Researcher: The target is a bacterial YmdB family metallophosphoesterase, with this sequence: MKILYIGDIMGESGIKIVAQLLPNLVKKERIDLVIAQSENVTDGKSMLPTDMQRLQKIGVDFFTGGNHTPRRKELWPLLENNDQPVIGPANLRGCPGDGWKYIDTKNGKVLVISLLGDTFGNHKPEIDNPLHTIDKILANNKDVERTATVVNFHGDYSSEKKVIGYYLDGRVTAVIGDHWHVPTADAMILPKGTAHITDVGMCGALHSSLGVKTEVIISRWQNGKASRNELETIGPRQFNAALIQTDPQTNLAVSINHIQEIQYNQ

The starting binder is a nanobody, numbered sequentially rather than by an antibody scheme: QVQLQESGGGLVQAGGSLRLSCAASGSDDGFDYMGWYRQAPGKQREFVAISYFLLIEYAGSVKGRFTISRDNAKNTVYLQMNSLEPEDTAVYYCNVGDLDENYWGQGTQVTVSA

A model of the two together, with the target as the first chain:
């Protein structure tokens, strides 16, 4: 089967570029499942259910999460409802839901898991160890027949984003990193058959600091003062995703390709 | 601009109670976490309590005596401090934010006399 993983959808600019490109991409590549990182959808932090519905109408089938996911209480009932295709990180204490769910496809069940890397350091809140967390999830699901297991890793440190890939190599179909909003050039099949990319990148404003107006971020660094982010809403937009082809014999991966499209006219 | 206004500190006898509050302004969306830290004379700043979505967590030394709560509509976090001990004497700091933004209050003095 073909699985598309869309990187961090950053605000309205992110929704707009996905709306413009996804329907044709699904037809062209014959994509069977569309997964998206949703932790930045609504104004850069979490996702309102209304914005989830917009993205579902556009063609997004399942939503992974990150550190901002539980920020919007309106999302909490959906995170806890096994029939709703949205998860937050499994190892994030205080996040509603278990951090993993199944989605049914014409090719069979797909297990989708969200994990958070060490983004808080020694600061509270603490996260549970992602390696221990994923081991428990996989053990508890060992007897469930499925066609793919897709693991999202929302992480800051490059070492942990690489390590989780090799730790899960041969155990899951794909390990897809995000959070940096900057794509990496390392999409590959690992030695035991798992697809991996350190960071898939973001969808949103191109000429920005990770989706934020550059003048705001430059001023913050120059002055050393905490300030509010303002999203960039004008100029070119970028779309970043990973396209994974699964192996139906092994439920591992045959290929992974990073897709970047830039829209200069909007 | 985010601004934090702390209040409720003061002098109290051992066994007494105080309620700290911290009102945050300048953010329409609120904060992922709101919490309290404290610093005693000659010691490092230490964690006291945090509210982070469904998670409420306390330092072991204050568990059962202190209660954190928050009013998200007012962007305000509270610390109810009961059964105060002289060892609770410190400057108490409000801390609010998320991964990208982290803000500290100026501190409020709490003094517990024997």

Where does it sit?

Modeller: Mostly on target loops. Its CDR1 meets the target's Arg71, CDR2 lies against Pro70, Trp76 and the stretch from Leu92 to Pro96, and CDR3 reaches Lys45, Asn67 and Phe120. Every structure and binding outcome here is computed, not measured. Each candidate is compared with the baseline, the best design so far.

Researcher: The binder's Tyr52, in CDR2, hydrogen-bonds to the backbone of target Asn67 and rests on Leu92 and Pro125. How would affinity compare with Tyr52→Trp?

Modeller: It is predicted to be lower. The candidate has no reliable pose, but tryptophan lacks the hydroxyl and may be too bulky here.

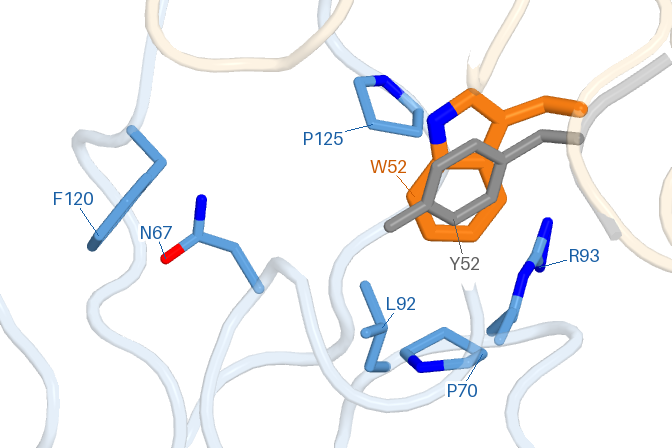
Tyr52→Trp near target Asn67, Leu92 and Pro125, with the old side chain gray, the new one orange and target residues blue. Here and below, any dashes link polar atoms that lie close in one sampled model; the discussion ignores those that don't recur across predictions.

Researcher: The binder's Phe53 lies against target Pro70, Arg71 and Trp76. Any penalty from Phe53→Asp?

Modeller: Yes, a predicted penalty, with the placement uncertain. Aspartate might seem to suit arginine, but it probably cannot replace a ring covering proline and tryptophan.

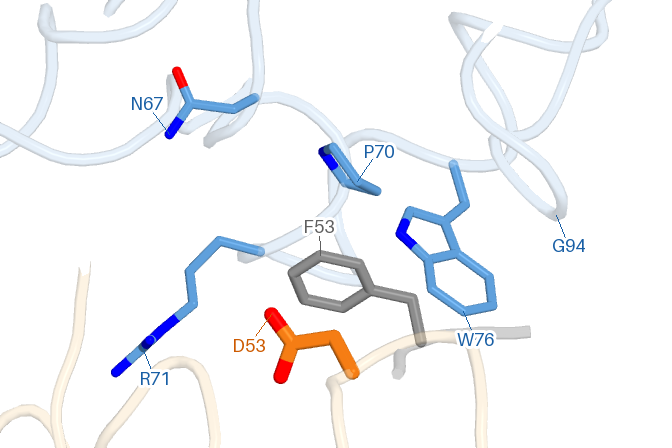
Phe53→Asp beside target Pro70, Arg71 and Trp76.

Researcher: Phe53→Leu replaces the same ring with a branched hydrocarbon. Better, worse or a tie?

Modeller: Worse, as modelled, again without a dependable pose. Hydrophobicity alone seems insufficient, so the ring's size or flat face may matter.

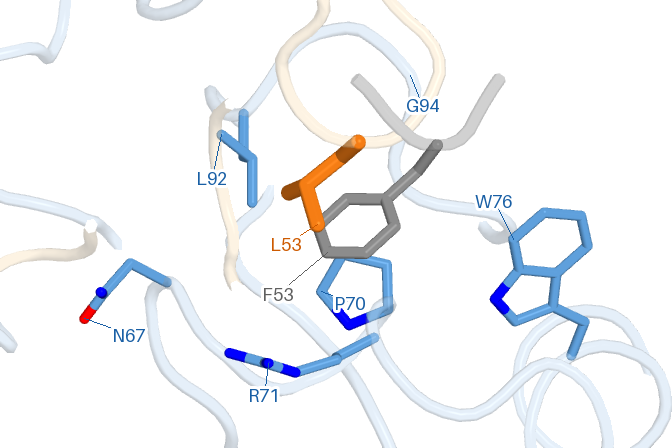
Phe53→Leu among target Pro70, Arg71, Trp76 and Leu92.

Researcher: In CDR1, the binder's Asp32 hydrogen-bonds to target His68 and lies against Arg71 in a salt bridge. What does Asp32→Asn do?

Modeller: Predicted affinity falls. The new contacts are unclear, but asparagine keeps the shape and drops the charge, which points to the salt bridge.

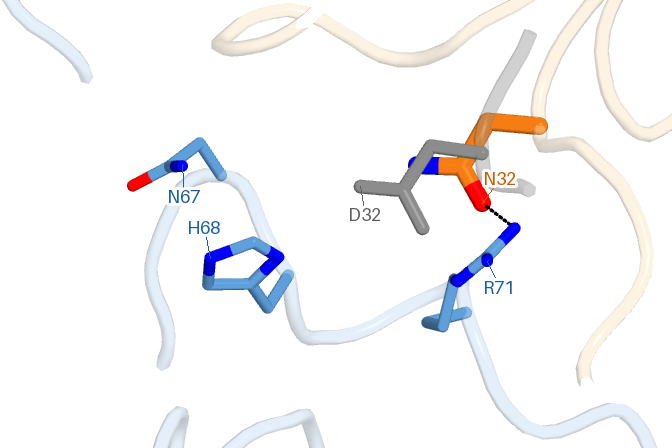
Asp32→Asn near target His68 and Arg71.

Researcher: The binder's Leu54 touches target Trp76, Gly94 and Pro96, with a backbone-to-backbone hydrogen bond to Gly94. Is Leu54→Lys an upgrade?

Modeller: More of a predicted sidegrade, and the baseline stays. The pose is uncertain, though a backbone bond could survive the swap, and lysine's long stem might stand in for leucine.

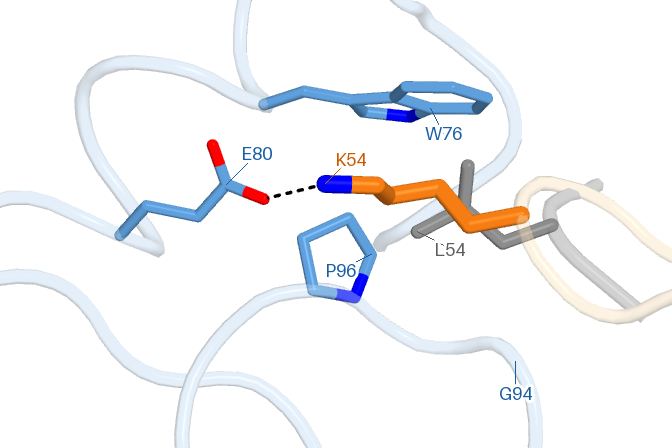
Leu54→Lys with target Trp76, Glu80, Gly94 and Pro96.

Researcher: Back at the binder's Phe53, on target Pro70, Arg71 and Trp76, imagine Phe53→Pro. How does it compare?

Modeller: Expected affinity is lower, and no clear pose emerges. Proline has little reach and restricts the backbone, so it may both uncover that patch and distort CDR2.

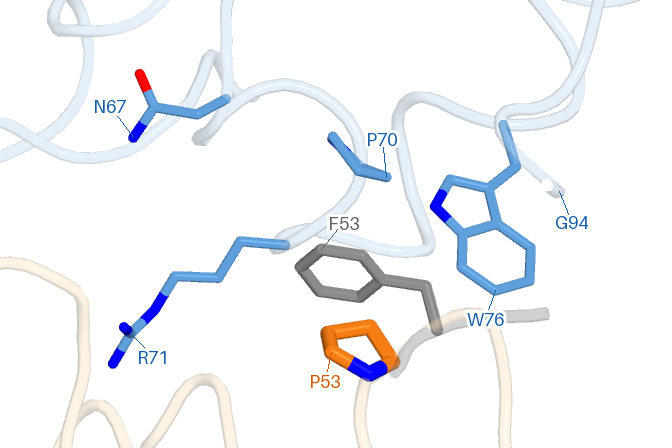
Phe53→Pro near target Pro70, Arg71 and Trp76.

Researcher: The binder's Gly30, in CDR1, hydrogen-bonds to target Arg71 through its backbone. Does Gly30→Phe carry a penalty?

Modeller: None; it is a predicted bonus and becomes the baseline. The backbone bond remains while the pose shifts. Binder Asp32 loses its bond to His68 and its packing against Arg71, and binder Ile50 leaves Lys124. Those contacts don't explain the gain, though replacing a flexible glycine may steady the loop.

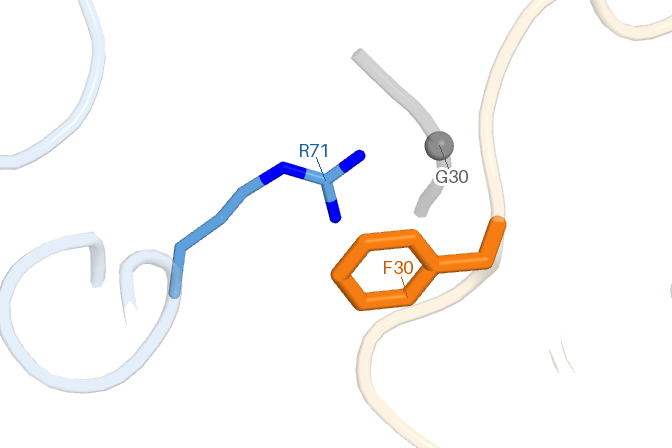
Gly30→Phe beside target Arg71.

Researcher: In this baseline, the binder's Asp29 forms a salt bridge with target Arg71. Would you call Asp29→Tyr better, worse or tied?

Modeller: Far worse in the prediction, with no trustworthy placement. Tyrosine removes the negative charge, and its ring apparently offers no substitute.

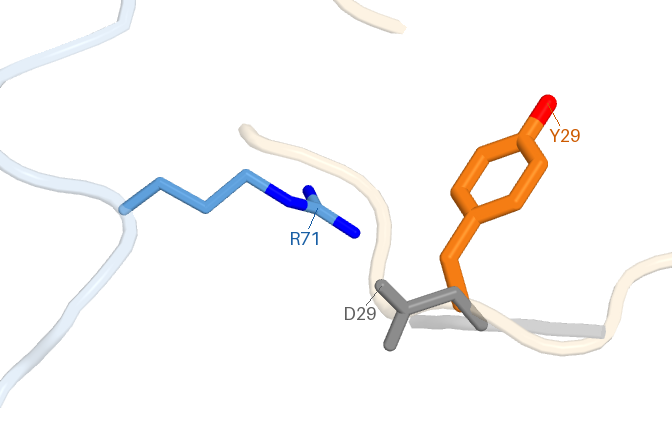
Asp29→Tyr laid onto the earlier design's pose, with target Arg71.

Researcher: And how does affinity change when Asp29→Arg alters that same partner of Arg71?

Modeller: Predicted affinity falls sharply, and the pose is unresolved. A positive charge would face the target's Arg71 and nearby Lys45. Since neutral tyrosine also fares badly, losing the acid may be the main cost.

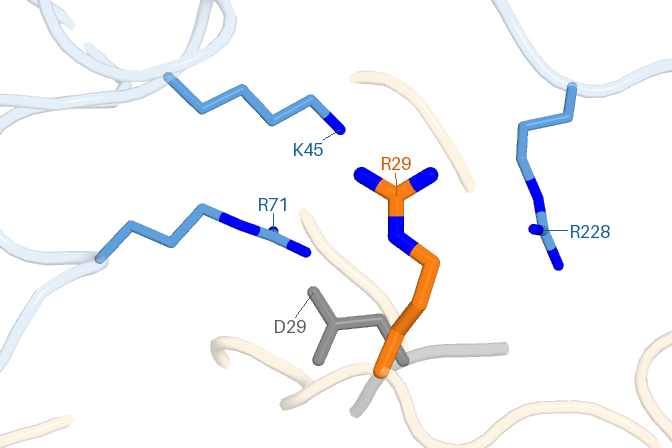
Asp29→Arg with target Lys45, Arg71 and Arg228.

Researcher: The binder's Phe53 still covers target Pro70, Arg71 and Trp76. Is Phe53→Gln an upgrade?

Modeller: No, a large predicted downgrade, without a settled pose. Aspartate, leucine, proline and glutamine all fall short, which suggests this patch prefers an aromatic ring.

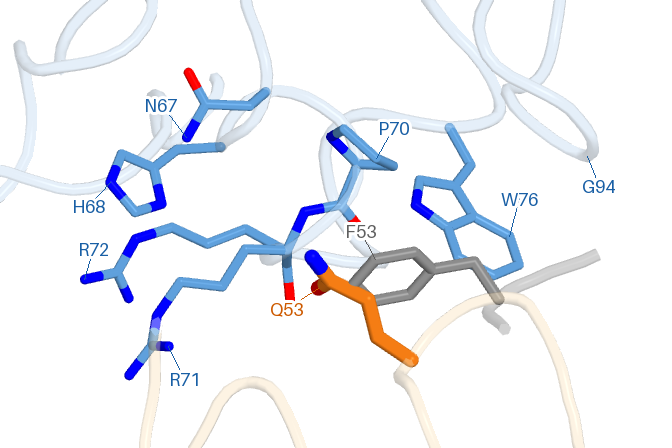
Phe53→Gln near target Pro70, Arg71 and Trp76.

Researcher: The binder's Tyr52 now touches only target Leu92. How would a version with Tyr52→Leu compare?

Modeller: It has higher predicted affinity and is the new baseline. Leu52 rests against target Arg93 and Glu126. Binder Phe53 extends its contact to Leu92 and Gly94, and binder Asp29 gains a salt bridge with Lys45. A smaller side chain may let CDR2 settle closer, consistent with the result for bulky tryptophan.

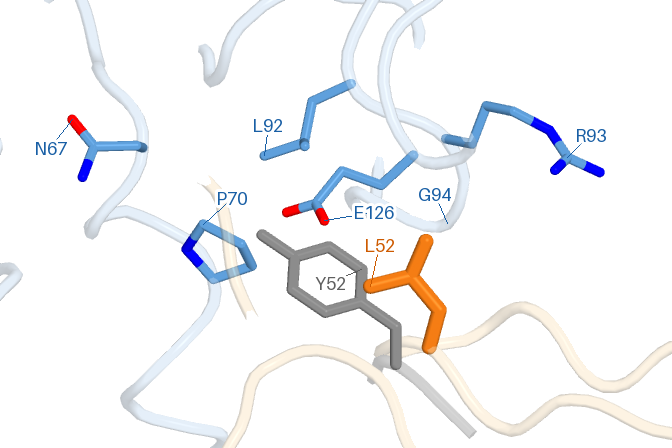
Tyr52→Leu among target Leu92, Arg93, Gly94 and Glu126.

Researcher: The binder's Leu55, also in CDR2, leans on target Arg93. Any penalty from Leu55→Phe?

Modeller: Yes, the prediction shows one. Phe55 still touches Arg93, but binder Glu57 loses its salt bridge to that arginine. Binder Phe53 also leaves Leu92, and binder Leu99 leaves Phe120. The larger ring probably disturbs its neighbours' fit.

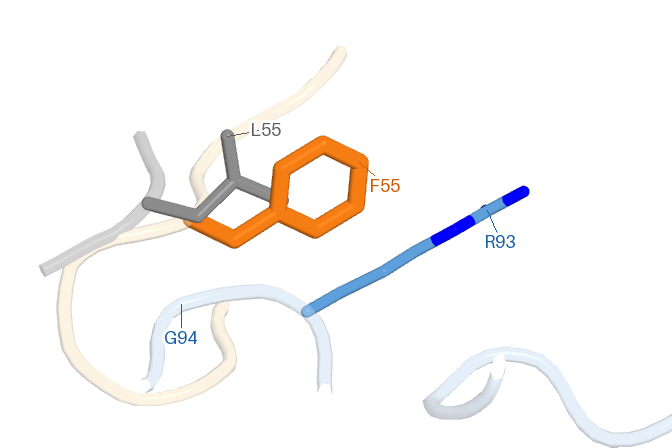
Leu55→Phe beside target Arg93 and Gly94.

Researcher: In CDR3, the binder's Leu99 nestles against target Asn67, Leu116, Phe120, Glu126 and Ile127. Is Leu99→Asn better, worse or a tie?

Modeller: Much worse, as computed. Asn99 keeps only Asn67, and the pose moves. Binder Asp98 gains a salt bridge with Arg71, but Asp29 loses Lys45 and Leu52 loses Glu126. A short polar group seems a poor filler for this partly hydrophobic pocket.

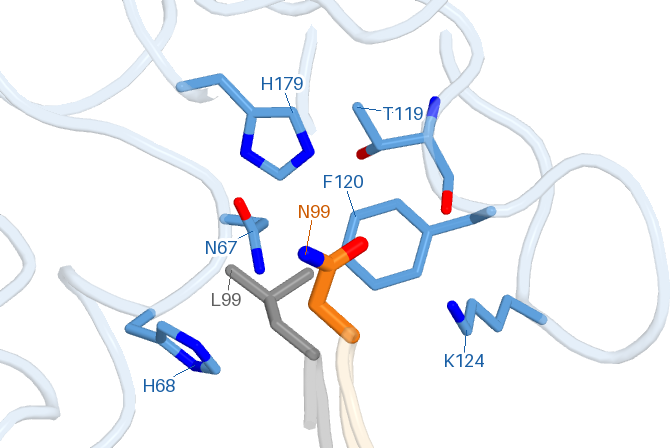
Leu99→Asn, with the old binder laid onto the new pose, near target Asn67, Phe120 and His179.

Researcher: What happens to affinity with Leu99→Met, starting from the same leucine in that pocket?

Modeller: Predicted affinity rises, and this becomes the baseline. Met99 keeps target Asn67 and Leu116, trades the other packing for Gly155 and His179, and hydrogen-bonds through backbone to Lys124 and Glu126. Binder Tyr33 also comes to rest on Pro125. Methionine's longer, flexible chain likely reaches further while staying nonpolar.

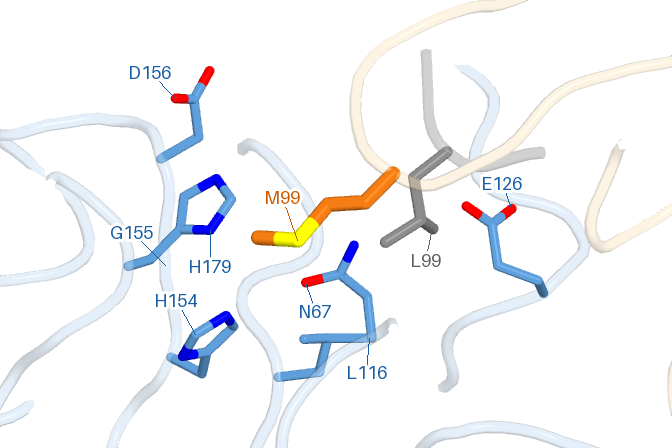
Leu99→Met among target Asn67, Leu116, Glu126, Gly155 and His179.

Researcher: The binder's Asp28, in CDR1, lies against target Arg228. Is Asp28→Phe an upgrade?

Modeller: No, a predicted downgrade. Phe28 finds no stable contact. Binder Asp29 and Phe30 lose their salt bridge and backbone bond to Arg71, and Tyr33 leaves Pro125. Asp28 may help position the whole loop against this basic surface.

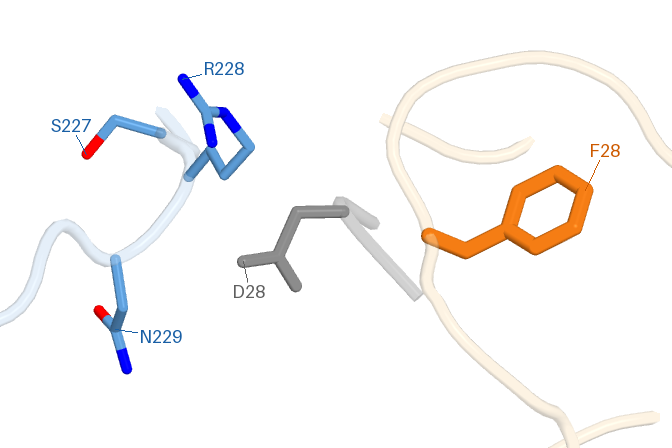
Asp28→Phe near target Ser227, Arg228 and Asn229.

Researcher: The binder's Asp32 retains its salt bridge with target Arg71. How would affinity compare with Asp32→Gly?

Modeller: It is predicted to be far lower. Gly32 only grazes Arg71, and the binder shifts. Its Asp98 picks up a salt bridge with Arg71, but Ile50 leaves Pro125 and Met99 loses its backbone bonds. Together with the asparagine result, this suggests the charge is needed at this particular position.

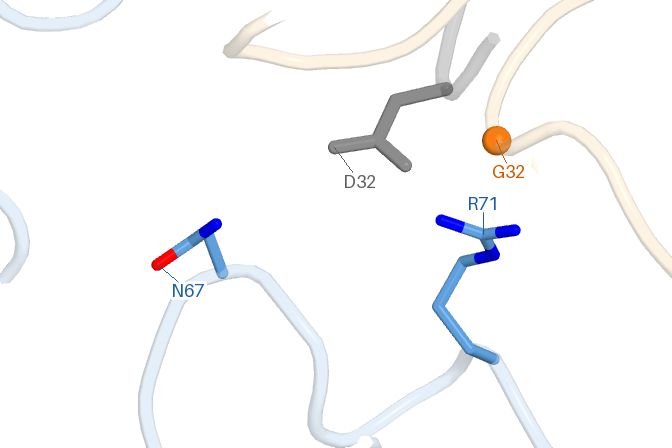
Asp32→Gly near target Asn67 and Arg71.

Researcher: The binder's Leu52 sits against target Arg93 and Glu126. Is there a penalty for Leu52→Asp?

Modeller: Yes, a large predicted one, with no reliable pose. Aspartate could in principle pair with Arg93, but it removes nonpolar surface and may be repelled by Glu126.

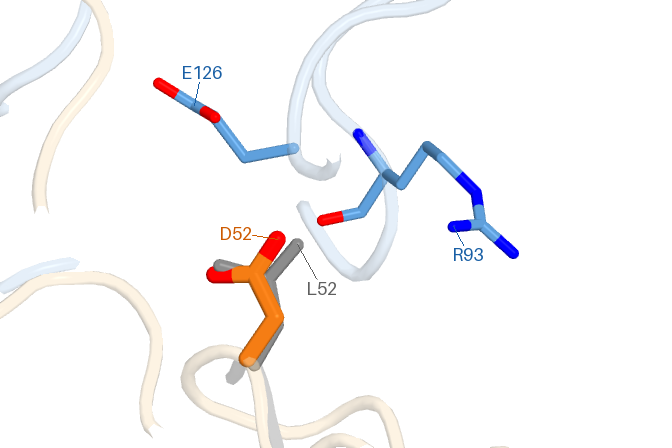
Leu52→Asp laid onto the earlier design's pose, with target Arg93 and Glu126.

Researcher: Which design is best overall?

Modeller: The one carrying Gly30→Phe, Tyr52→Leu and Leu99→Met. Its predicted binding is far better than the start's, though confidence in the modelled interface is only moderate.

Its sequence is: QVQLQESGGGLVQAGGSLRLSCAASGSDDFFDYMGWYRQAPGKQREFVAISLFLLIEYAGSVKGRFTISRDNAKNTVYLQMNSLEPEDTAVYYCNVGDMDENYWGQGTQVTVSA

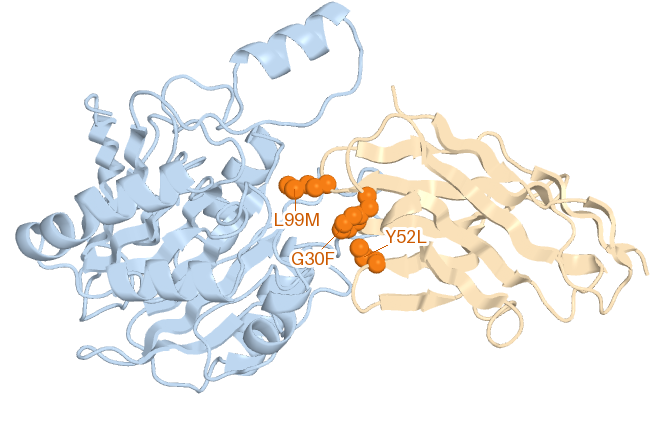
The final complex, with the target pale blue, the binder pale orange and side chains that differ from the start as orange spheres.

Researcher: So what does this target want from a binder?

Modeller: The predictions favor an acidic CDR1 facing the target's basic residues: Asp29 paired with Lys45 and Arg71, Asp32 with Arg71, and Asp28 beside Arg228. They prefer phenylalanine to glycine at binder position 30, where the final model also shows it resting on Arg71.

In CDR2 they favor Phe53's aromatic ring over the target's Pro70, Arg71 and Trp76, with compact leucines at binder positions 52 and 55 beside Arg93. Position 54 appears more tolerant, at least of lysine. In CDR3 they favor a long, flexible, nonpolar Met99 reaching toward target Leu116 and His179.

They argue against removing the CDR1 acids, replacing the ring at 53, adding bulk at 52 or 55, and putting short polar or acidic side chains at 52 or 99.